Engineer: The target is a DUF736 domain-containing protein from Alphaproteobacteria: MATIGTFTKTDNGFAGTIQTLGLKATKVTVSSVEKTADTAPDFRIKAGAVEIGAAWHRTSKGGNEYISVKLDDPSFAAPIYANLVEQQDKGFALIWSR

The starting minibinder is: SQEAFEEAVDLFSNALKSLERMRDAGIDPARVRREARERIGVADEYIRFGPSSSIRANAAVMKPRLESLL

Analyst: Every structure and every change in binding here is predicted, not measured.

Engineer: What do the binder swaps E6D and N58F do to binding?

Analyst: They greatly enhance predicted binding, and this variant becomes the working design. On helix 1, the shorter D6 keeps its contacts with target S60 and Y66 and adds a salt bridge to target R58. On helix 3, F58 packs against target V85 and I95, which asparagine only grazed. Charge pairing and hydrophobic burial may both contribute.

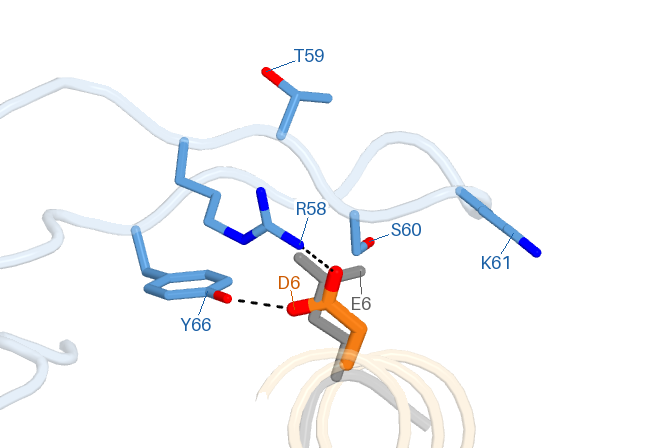
E6D is shown near target R58, S60 and Y66, with the old side chain gray, the new one orange and target residues blue. The close-ups each come from a single predicted structure, whose polar contacts are dashed; the text goes by what most predictions agree on, which may be fewer bonds.

Engineer: Do E3L and K17L improve binding?

Analyst: No, predicted binding is far worse. Helix 1 loses E3's salt bridge to target K61 and K17's hydrogen bond to target N64. Leucine can supply neither, which probably explains the drop.

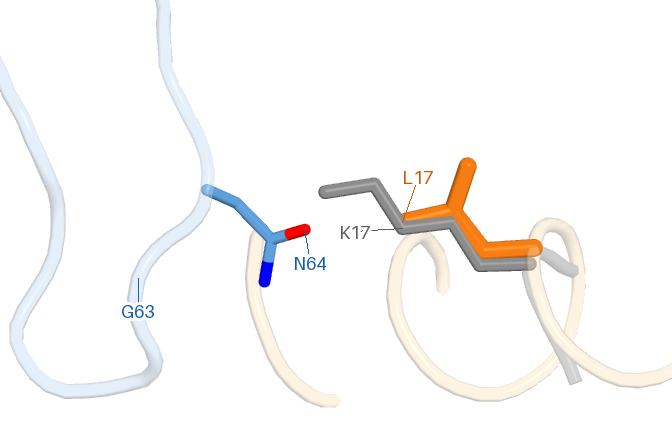
K17L is shown near target G63 and N64.

Engineer: With S13H and V61K, does the binder hold on as well?

Analyst: No, its modelled hold is much weaker. H13 adds a hydrogen bond to the backbone of target E86, and the new lysine reaches target T3 and A93. But binder R65 loses target E86, and binder P64 loses target Q88, so the larger side chains may displace useful contacts.

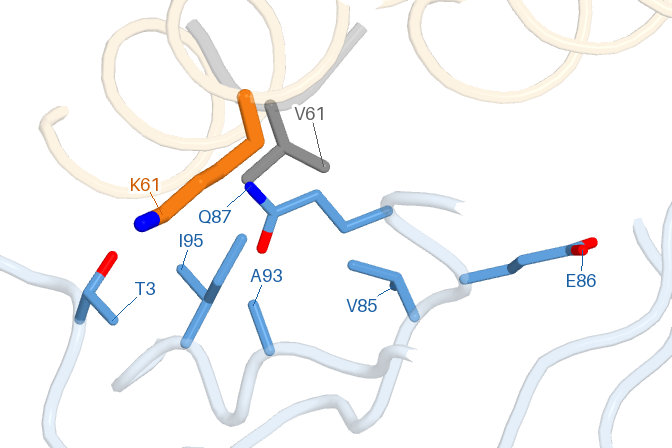
V61K is shown near target T3, Q87 and A93.

Engineer: Where does D6E with D10M stand against the working design?

Analyst: Far behind in the predictions, with no reliable bound arrangement. In the working design, D10 hydrogen-bonds to target S60, N64 and the G62 backbone. Methionine cannot reproduce that network, though lengthening D6 may also hurt.

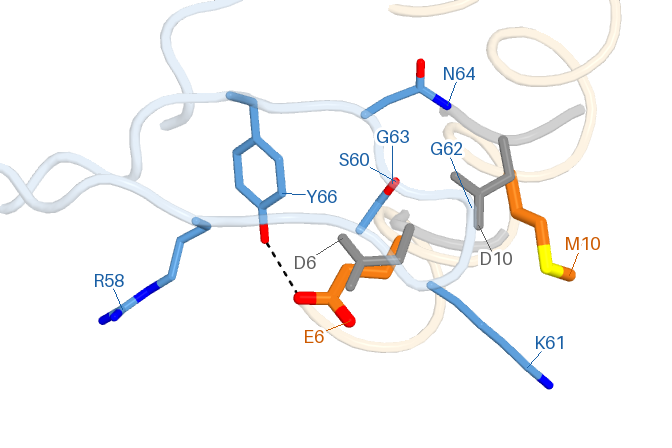
D10M and D6E are shown near target R58, S60, N64 and Y66.

Engineer: Are D10Q and A57V bad news for binding?

Analyst: Yes, predicted binding suffers badly, and the binder's placement becomes uncertain. Glutamine is polar, but perhaps too long or lacking the charge for D10's network. Valine might also crowd target I95, where binder A57 rests.

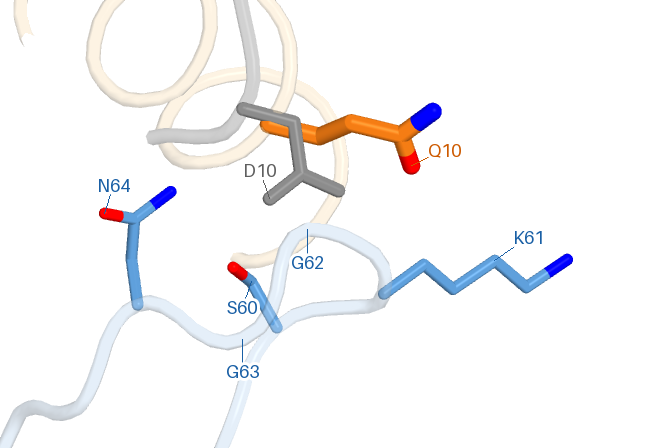
D10Q is shown near target S60, G62 and N64.

Engineer: Is binding preserved with E7R and I55V?

Analyst: Yes, predicted binding is essentially preserved. Neither position touches the target consistently, before or after, which probably explains why even a charge reversal is tolerated. Neither swap is kept.

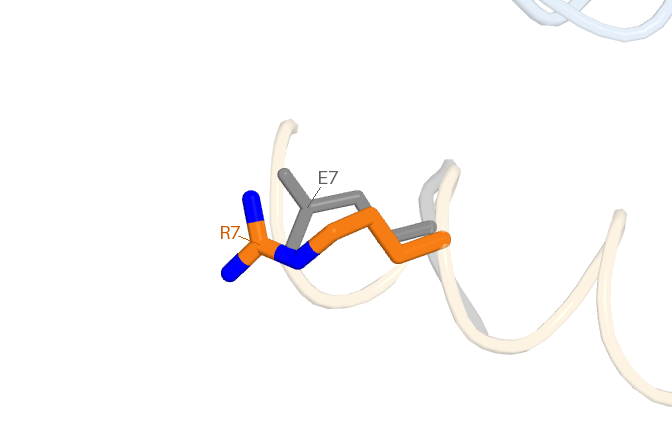
E7R is shown with no target residue close enough to draw.

Engineer: Summarise the effect of V9N with D10K.

Analyst: Sharply reduced predicted binding, with no dependable model of the complex. Lysine puts a long, positive side chain where aspartate accepted hydrogen bonds, a likely mismatch. V9N also makes a light contact with target Y66 and its neighbours more polar, so the blame may be shared.

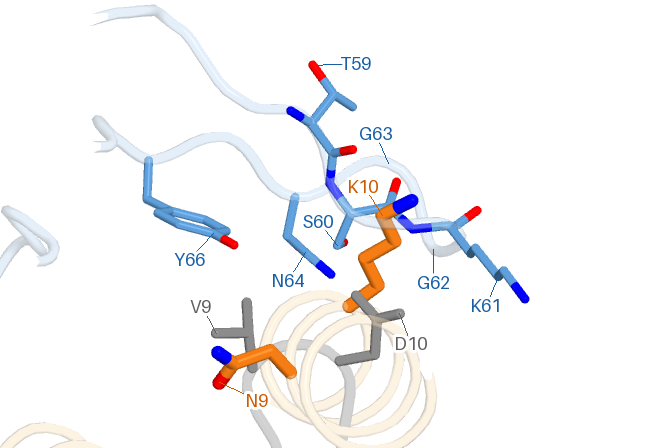
D10K and V9N are laid onto the working design's pose near target S60, N64 and Y66.

Engineer: Does D6E with S54M improve binding?

Analyst: No, computed binding is worse. M54 keeps serine's contact with target S97 and adds target I95, but E6 lacks the salt bridge to target R58. Glutamate's extra methylene may misplace an otherwise suitable charge.

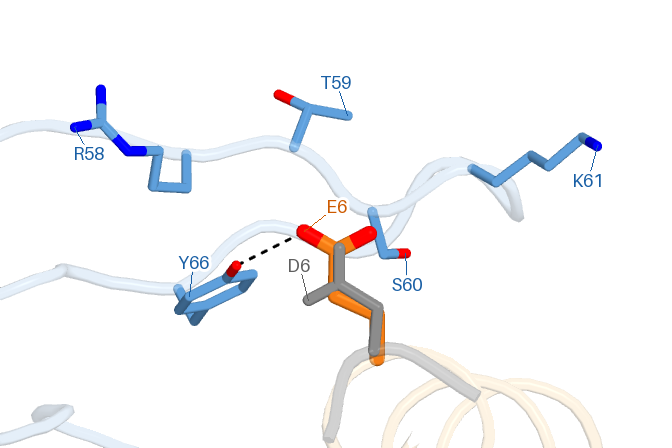
D6E is shown near target R58, S60 and Y66.

Engineer: Does the variant with S54I and P64Q hold on as well as before?

Analyst: No, it is expected to hold far less well. I54 extends its packing from target S97 to I95 and W96, but Q64 gives up proline's contact with target Q88, and binder D6 loses its salt bridge. Those losses seem to outweigh the added hydrophobic contact.

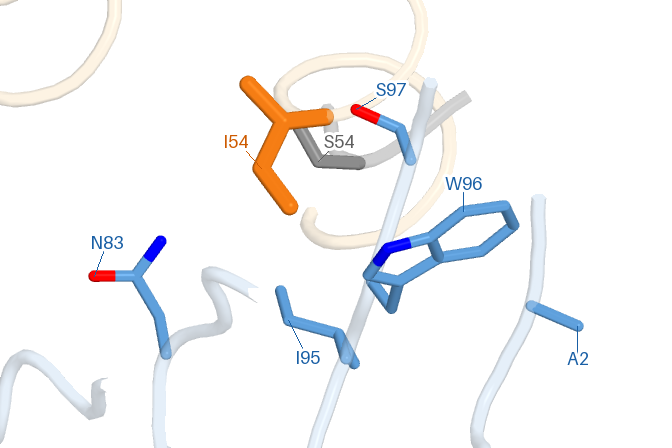
S54I is shown near target I95, W96 and S97.

Engineer: Where do F5V and R65E leave the binder?

Analyst: Far behind the working design in predicted binding, and without a trustworthy pose. F5 normally lies against target Y66 and N83, while R65 runs along target E86, Q87 and Q88. Valine probably covers too little surface, and glutamate may repel target E86.

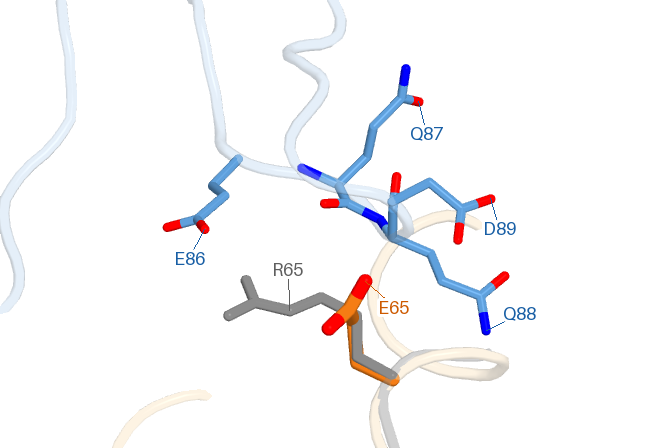
R65E is laid onto the working design's pose near target E86, Q87 and Q88.

Engineer: Is K17T with V61W bad news?

Analyst: Yes, predicted binding falls steeply, and no clear binding mode emerges. Threonine may be too short to replace K17's hydrogen bond to target N64, and tryptophan too bulky for V61's place against target Q87.

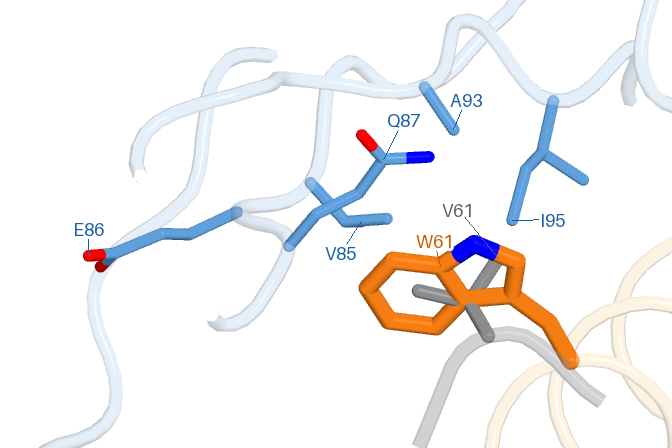
V61W is shown near target Q87, A93 and I95.

Engineer: Is binding preserved with S54N and V61L?

Analyst: No, it is predicted to fall. N54 still meets target S97, and L61 touches target A93 as well as Q87. Yet binder P64 and R65 lose contacts with target Q88 and E86, as in the V61K variant. Extra length at position 61 may push the end of helix 3 away.

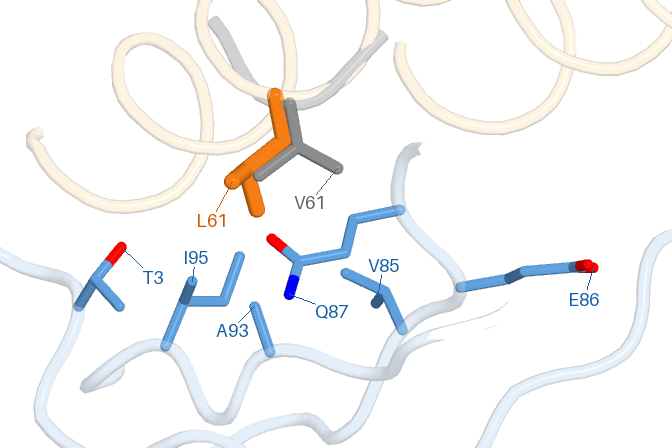
V61L is shown near target Q87 and A93.

Engineer: What is the consequence of I27A with S53A?

Analyst: Enhanced predicted binding, so both join the working design. Binder position 27 sits in a loop with no lasting target contact, and position 53 on helix 3 only brushes target A2 with either side chain. The contacts don't explain the gain.

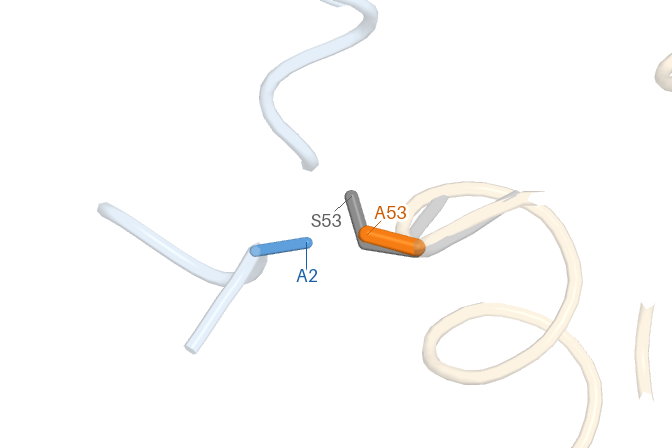
S53A is shown near target A2.

Engineer: Do S13D and V61T improve on that?

Analyst: No, modelled binding is worse. D13 still meets target N64 and T61 still meets target Q87, but binder F58 loses target I95. Threonine is about valine's size, so its polarity or the new charge at position 13 may be responsible.

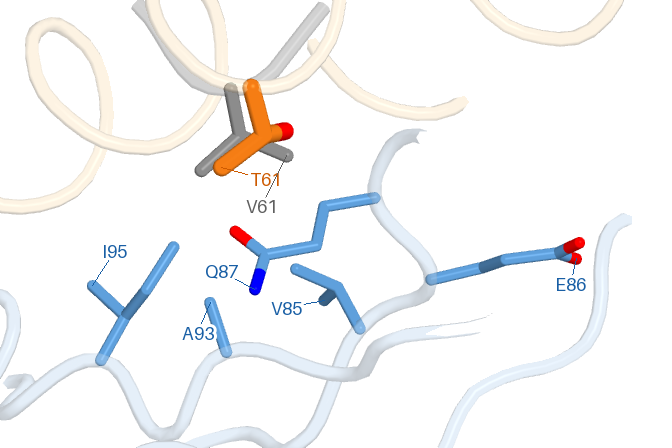
V61T is shown near target Q87 and I95.

Engineer: With D6E and R39M, does it hold on as well?

Analyst: No, the predicted hold is weaker. Position 39 on helix 2 makes no stable target contact either way. E6 again lacks the bridge to target R58, and binder F5 and V9 lose target Y66. A salt bridge gained between binder E3 and target K61 apparently doesn't compensate.

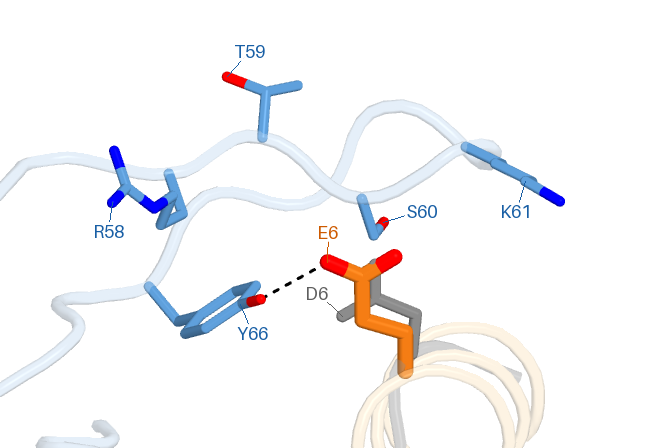
D6E is shown near target R58, K61 and Y66.

Engineer: Where does N14D with A53S stand?

Analyst: About level with the working design in predicted binding, and neither swap is kept. Aspartate retains asparagine's hydrogen bond to target N64, and S53, like alanine, just grazes target A2. This hints that alanine isn't essential there, though N14D could mask a difference.

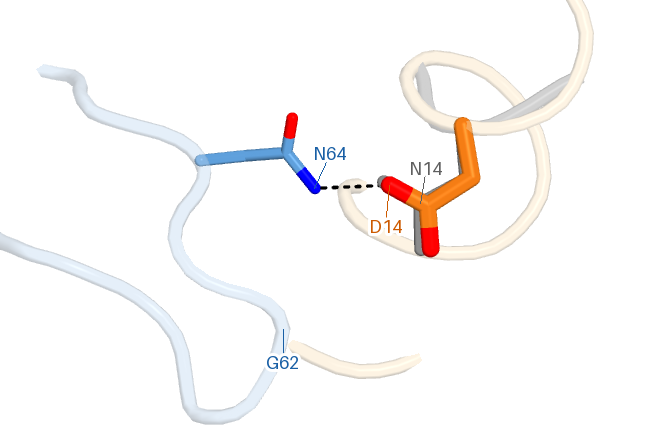
N14D is shown near target G62 and N64.

Engineer: Which design comes out best overall?

Analyst: The one carrying E6D, I27A, S53A and N58F. It has a confidently modelled interface and is predicted to bind far better than the start: SQEAFDEAVDLFSNALKSLERMRDAGADPARVRREARERIGVADEYIRFGPSASIRAFAAVMKPRLESLL

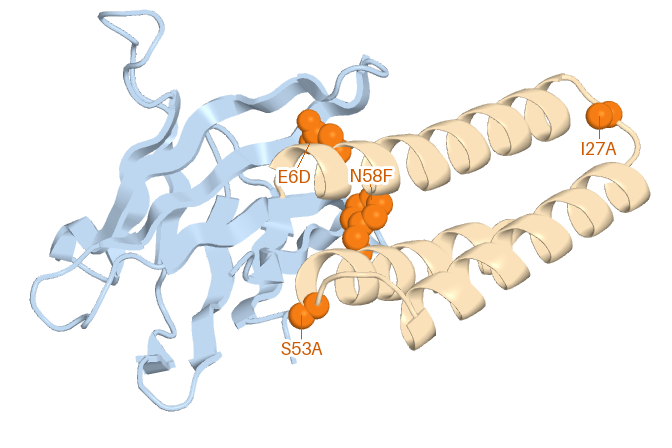
The final complex shows the target in pale blue and the binder in pale orange, with side chains changed from the start as orange spheres.

Engineer: What does this target want from a binder?

Analyst: The swaps come in pairs, so preferences at single positions are inferences. On helix 1, the predictions favor short acids: D6 for target R58 and Y66, and D10 for target S60, G62 and N64. Binder F5 and V9 give target Y66 a hydrophobic partner, while Q2 hydrogen-bonds to target Y66 and N83. Around target N64, they favor a small S13, a long K17 and asparagine or aspartate at binder position 14.

On helix 3, they favor aromatic F58 over target V85 and I95, with small S54 and A57 nearby and compact, nonpolar V61 against target Q87. Binder P64 and positively charged R65 cover the target's E86 to Q88 stretch.

They argue against replacing binder D10, lengthening D6, shrinking F5 or K17, reversing R65's charge, or adding bulk at positions 54 and 61. A larger side chain there often touches more of the target while contacts elsewhere disappear and predicted binding falls.